# Side-chain changes in a minibinder against a HEPN domain-containing protein

The target, a HEPN domain-containing protein from Euryarchaeota: MSIILPEKVLKEMEKVSRREDALPEEIVGRAVIEFLKLNDPEMKAEIHENLCDKYLKDVEELMKKGNYVQASEKAWGAASQMLKAEAARRGVELRSHPALHRFVITIARERGAEEIRKLCPYASMLHQNFYETWLPKEMVAENIKDVKDFIKRLREGR

The starting minibinder, of 93 residues: EREYTFVTEFPVPSDDVEDDADILAYFADQLGRFRGFIGPNSTITFHFSIRRDPDGNRRLRIEATVTNPDGDPDELRRRFARIARRFWRLYIQ

Predicted complex (target, then binder):
């Protein structure tokens, strides 16, 4: 199926795509779900999971290029998107870092998986490294491994 | 062995409904494991507490004790203050 959109609409989508670092398919998917009034938590969660996977790929490319600061922020982004995916399945929107943290505590308690709570701060450290650039590349790499473990545990414990 | 203690405080908004334990758990989890600004032979320990002024308003106290730090203690104090403020801003966003 092919869809033709007015040039002005395509330009507005490009602005949103650049501003939010989001793929056009992610923008279209969310807009279509909202327009069709598909209040499907799993569809919303899938958007967040796709962003998580995209950001993890970006992390690998940025690390290869030696861009540890941008890799730090993308790794944080991946972790936060996976949390938002899990929250979306429950009809919950996470709109702040304290909300993300409270949700991590809830998940860790429900699953008896305290390691999920212990891994969360490594993602927060990467988030702050984007602003302060204080972590050596070796610590960035170590924290990224912890973020991948965090994401894996969130997926597998579902 | 040299030991330095750095302290900063933040006023908790009066409309913040979080109880003391939840605030302290947030900072203990997010900041208490942070080691990214001290040298390889240095250690850092955080202590978090909440005090009340006479009007009943809460203040979050963040204390960091660093042993055998590399470099200038005044620079470490400034970095501690920036790090603490970054996590504070995450908390109140």

All structures and binding outcomes described here were computed rather than measured.

The site was largely helical. Binder helix 1 lay against target H97, P98, H101 and R117, while helix 2 reached target H127, Q128, Y131, E132 and the loop residue W134. Each mutant was built on and compared with the reference, the best design up to that point. All changes were in the binder.

## The helix faces around target Y131 and W134

R79→N with R82→H brought a predicted loss in complex formation. In helix 2, R79 had rested on target W134 and R82 had formed a salt bridge with target E132. Shorter, largely neutral side chains might have sustained neither contact, but the mutant could not be placed reliably on the target.

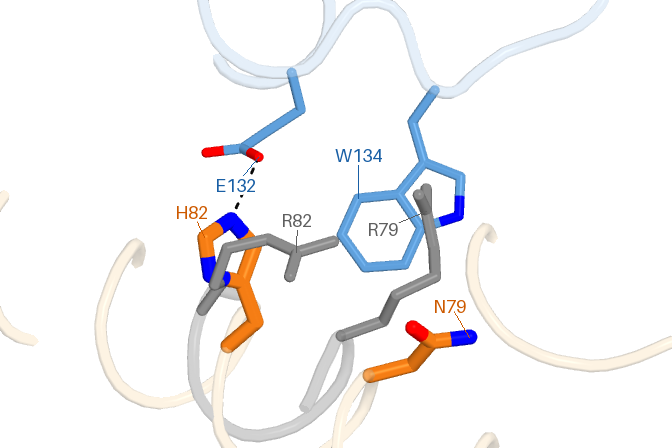
R79→N and R82→H beside target E132 and W134, with old side chains gray, new ones orange and target residues blue. These views use one predicted model apiece and draw its polar contacts as dashes; a bond that most other predictions lack is treated as absent in the text.

Next to the reference, the mutant carrying D22→F and R86→F was predicted to bind far better. In helix 1, D22 had lacked a steady partner, whereas F22 lay against target P98, R102 and I105. In helix 2, F86 gave up the arginine's hydrogen bond to target Q128 and settled against H127, Q128 and Y131. Both rings plausibly buried nonpolar surface, although their contributions were not separated. This mutant became the reference.

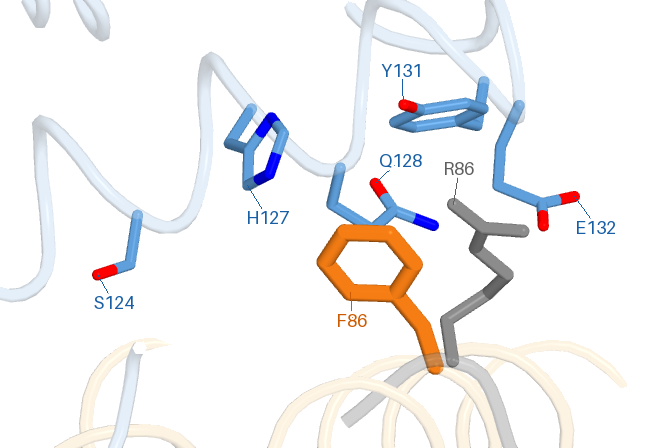
R86→F among target S124, H127, Q128, Y131 and E132.

F34→Y sharply lowered the predicted affinity. Neither ring at this helix 1 position held a steady target contact in these models. Binder Q30 lost its hydrogen bond to target H101, but the contacts did not readily explain so large an effect.

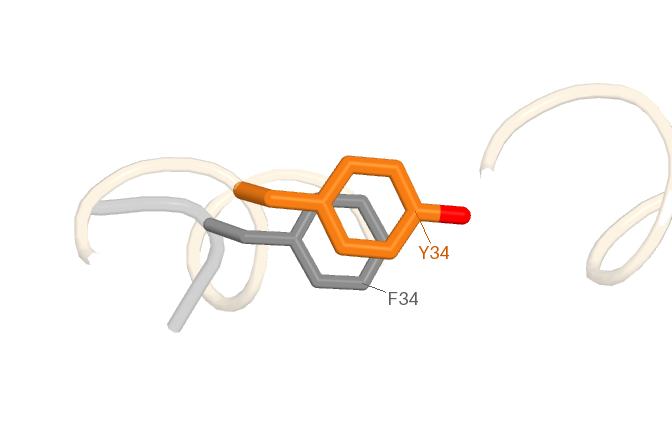
F34→Y, with no target residue near enough to be drawn.

The computed result of R79→L with F86→E was much poorer binding. The changes replaced the arginine on target W134 and the ring against target H127, Q128 and Y131, and no dependable complex emerged. A carboxylate near target E132 may have been repelled.

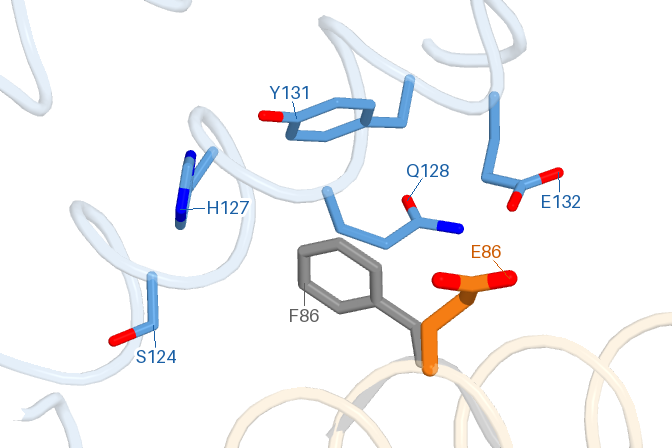
F86→E overlaid on the reference pose, near target H127, Q128, Y131 and E132.

For F22→E with I83→H, the predicted consequence was a loss of binding. E22 only grazed target R102, where phenylalanine had covered P98, R102 and I105. In helix 2, H83 kept the isoleucine's contact with target W134 and added a hydrogen bond to Q128, while binder Q30 lost its bond to target H101. Removing the ring may have outweighed the new bond, though neither change was tested alone.

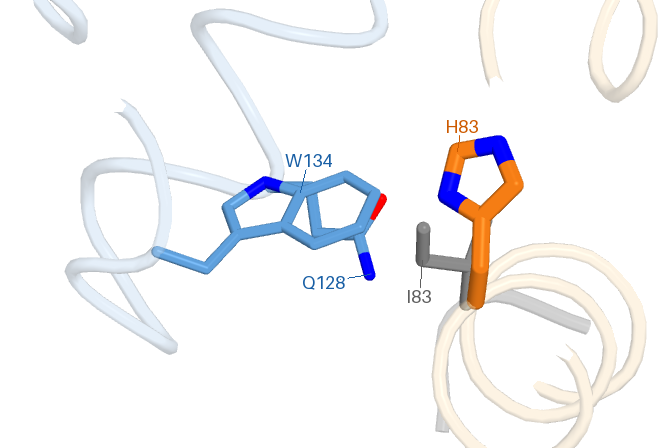
I83→H beside target Q128 and W134.

Compared with the reference, the F37→Y and L90→F mutant was expected to bind far worse. In helix 1, Y37 retained contact with target W134 and L135 but not M125 or M139. In helix 2, F90 added target W76 and S124 to the leucine's partners, H97 and H127. The backbones of binder F90 and Q93 bonded to target H97, while binder Y26 lost hold of H97 and P98. The new contacts may have displaced more valuable ones.

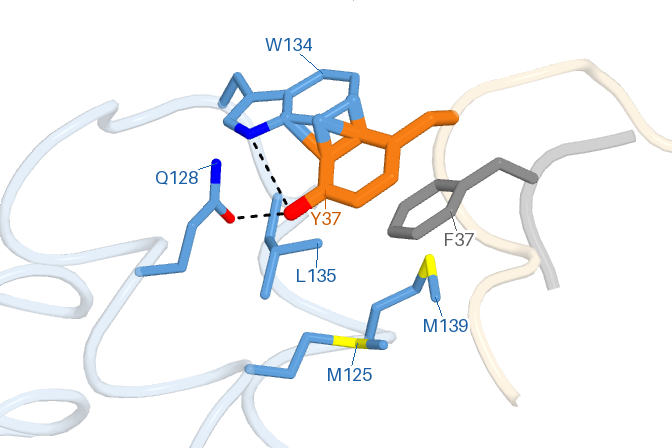
F37→Y among target M125, W134, L135 and M139.

Together, R79→H and F86→D greatly reduced the modelled affinity. The original residues had engaged target W134 and the patch around Y131, respectively; the mutant had no trustworthy binding geometry. This again suggested that an acid was unsuited to position 86, although both acidic mutants also altered R79.

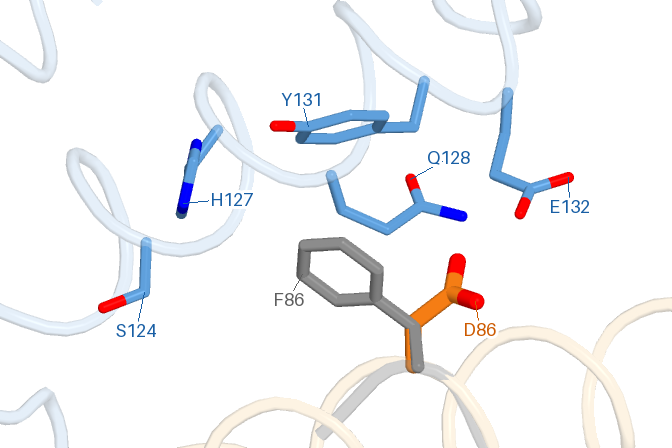
F86→D superimposed on the reference pose, near target H127, Q128, Y131 and E132.

## Along the target helix from P121 to E132

The net result of R33→P with D72→S was improved predicted binding. In helix 1, R33 had hydrogen-bonded to target Y122 and the K118 backbone; P33 instead nestled against target P121, Y122 and M125. Loop position 72 had no steady target contact before or after, so a compact nonpolar fit at 33 was the likelier, though unproven, cause. Both changes were carried forward.

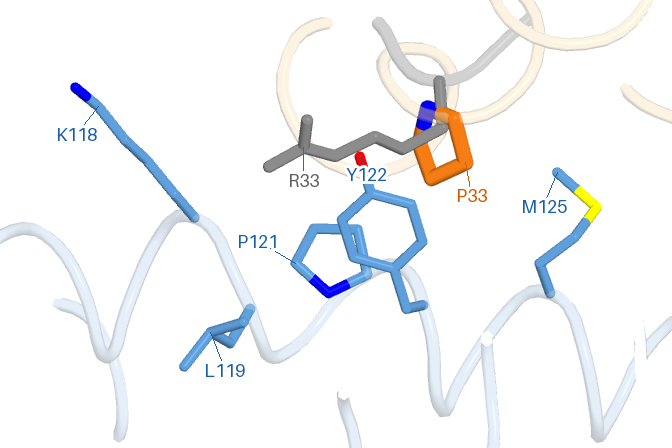
R33→P near target K118, P121, Y122 and M125.

Against this new reference, the L90→W mutant was predicted to bind worse. Tryptophan kept the contacts with target H97 and H127, reached W76 and gained a backbone hydrogen bond to H97. Binder Y26, however, lost both its bond and its packing with H97. As with F90, a large ring appeared to compete with Y26 for that histidine.

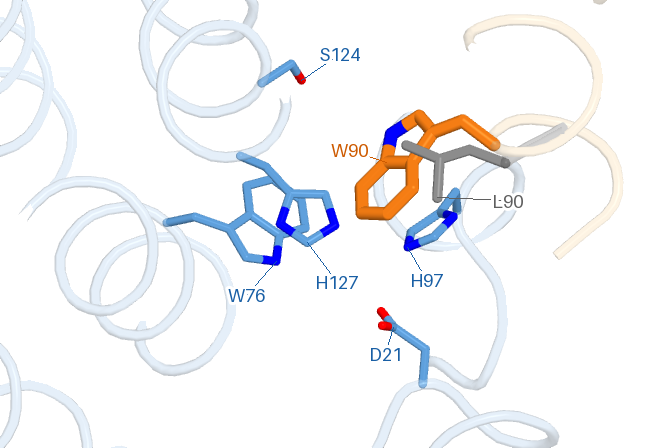
L90→W among target W76, H97, S124 and H127.

P33→F lowered the computed affinity. Phenylalanine touched only target M125, whereas proline had also met P121 and Y122. This patch seemed to reward compact shape more than hydrophobic bulk.

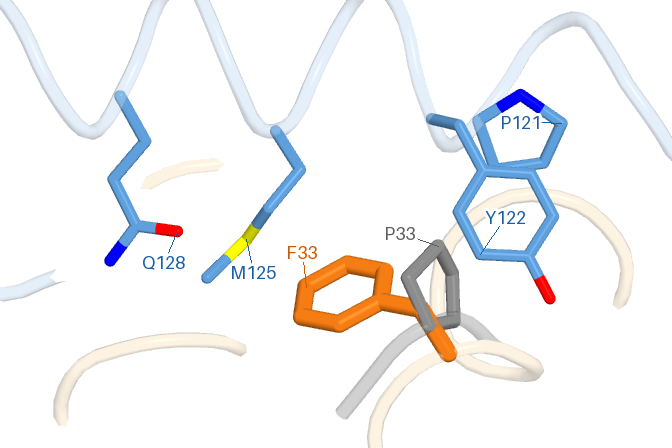
P33→F beside target P121, Y122, M125 and Q128.

The outcome for F86→K was poorer predicted binding. Lysine formed a salt bridge with target E132 but abandoned the ring's contacts with H127, Q128 and Y131. Binder P33 also lost target Y122, and binder F87 shifted from target S124 to Q128. This single change suggested that aromatic packing was worth more at 86 than a charge pair.

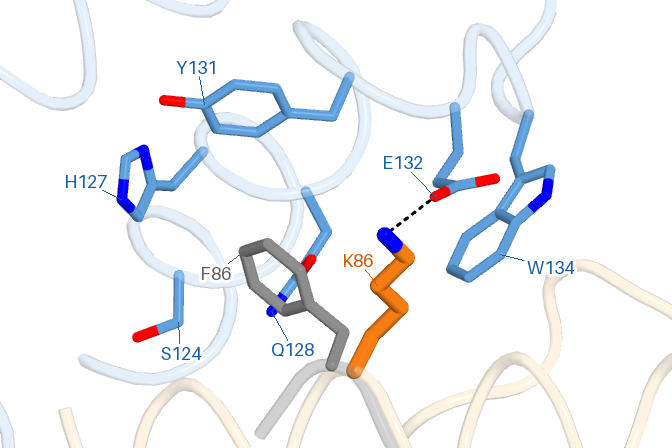
F86→K near target H127, Q128, Y131 and E132.

Y26→H with F86→L caused a large predicted loss in complex formation. In helix 1, Y26 had hydrogen-bonded to target H97 and lain against H97, P98 and H101, while F86 had covered the target's Y131 patch. The mutant found no convincing placement, perhaps because smaller side chains weakened both patches at once.

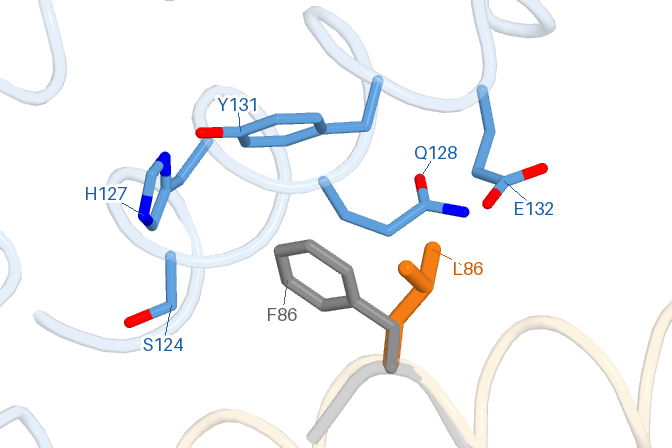
F86→L laid onto the reference pose, near target H127, Q128 and Y131.

Relative to the reference, the I83→A mutant was predicted to bind better. Isoleucine had leaned on target W134, whereas alanine only brushed Q128. The contacts did not explain the gain, although less bulk may have let neighbouring side chains settle. A83 was carried forward.

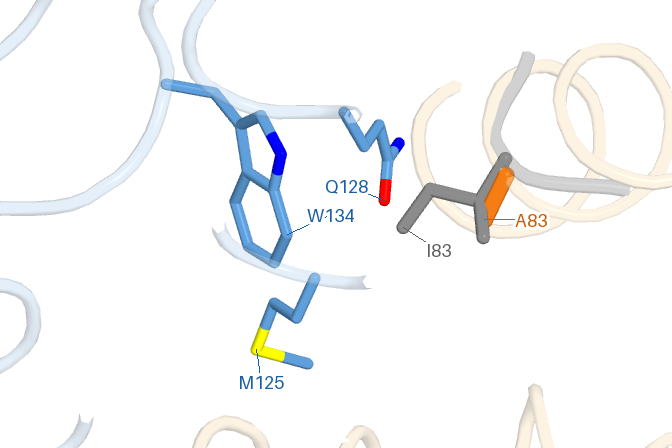
I83→A beside target M125, Q128 and W134.

## Helix 1 at target H97 and H101

E1→G with Y26→F sharply lowered the expected affinity. The terminal residue had no steady target contact in either form. F26 still lay against target H97, P98 and H101 but lacked the hydroxyl that had bonded to H97, and binder Q30 and F87 also lost contact with that histidine. The hydroxyl may have organised this cluster, though its removal was not isolated.

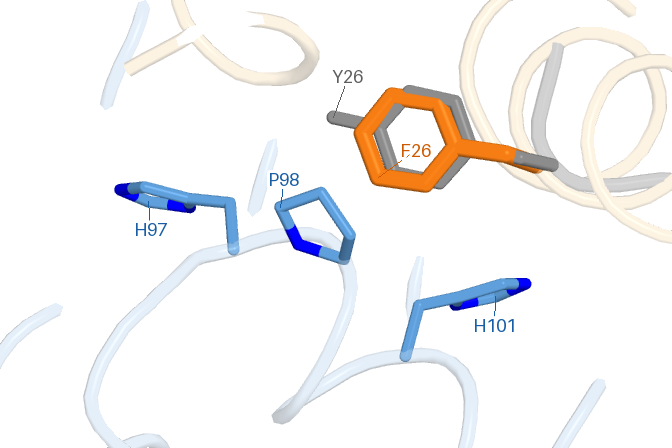
Y26→F beside target H97, P98 and H101.

On balance, Y26→F with F34→Y left predicted binding about the same, and the reference was retained. The same interactions with target H97 disappeared, but Y34 kept the contacts that F34 by then made with target M125 and W134 and added a hydrogen bond to Q128. Binder R89 also gained a salt bridge with target E132. These additions may have offset the losses. Given its earlier cost, the effect of F34→Y apparently depended on the surrounding sequence.

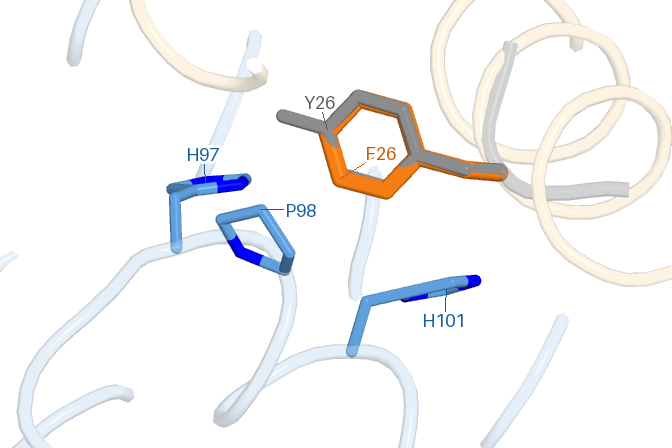
Y26→F with target H97, P98 and H101 drawn around it.

The predicted result of Y26→G with D29→T was far poorer binding. Glycine removed the ring at target H97, P98 and H101, and threonine replaced a carboxylate that had hydrogen-bonded to target H101 and paired with R117. No reliable complex was obtained. Either loss could have contributed, as could glycine's tendency to destabilise a helix.

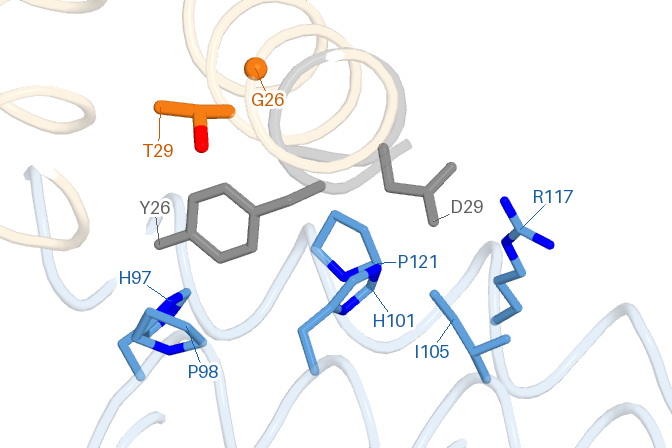
Y26→G and D29→T overlaid on the reference pose, near target H97, P98, H101 and R117.

## What the target asked of a binder

The best design combined D22→F, R33→P, D72→S, I83→A and R86→F, and was predicted to bind far better than the start, with a confidently modelled interface.

Its sequence: EREYTFVTEFPVPSDDVEDDAFILAYFADQLGPFRGFIGPNSTITFHFSIRRDPDGNRRLRIEATVTNPDGSPDELRRRFARAARFFWRLYIQ

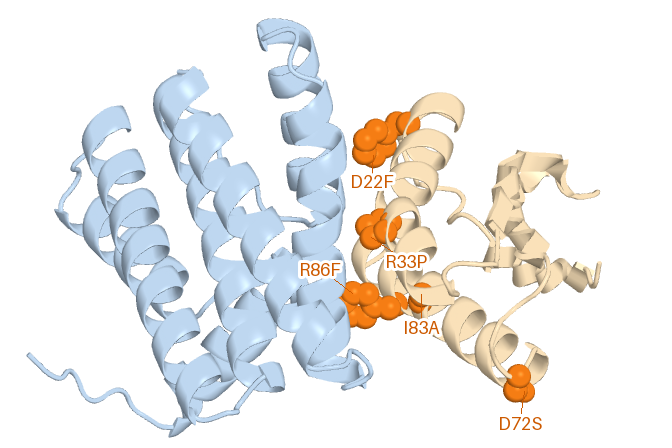
The final complex, with the target pale blue, the binder pale orange and side chains differing from the start as orange spheres.

On helix 1, the predictions favored phenylalanine at 22 against target P98, R102 and I105, tyrosine at 26 bonded to target H97, and a compact proline at 33 against target P121, Y122 and M125. Binder F34 and F37 covered the nonpolar surface around target W134. Polar links ran from binder E18, D29 and Q30 to target R102, R117 and S124, respectively, although their individual worth was untested.

On helix 2, the predictions favored phenylalanine at 86 against target H127, Q128 and Y131, a small residue at 83 and leucine at 90, with R79 and R82 retained. They disfavored charge at 86 and bulky rings at 33 or 90, and mutants with an acid at 22 or tyrosine at 37 also fared worse. Every mutant that broke the bond between binder Y26 and target H97 was predicted to bind less well, except one that gained polar contacts at target Q128 and E132.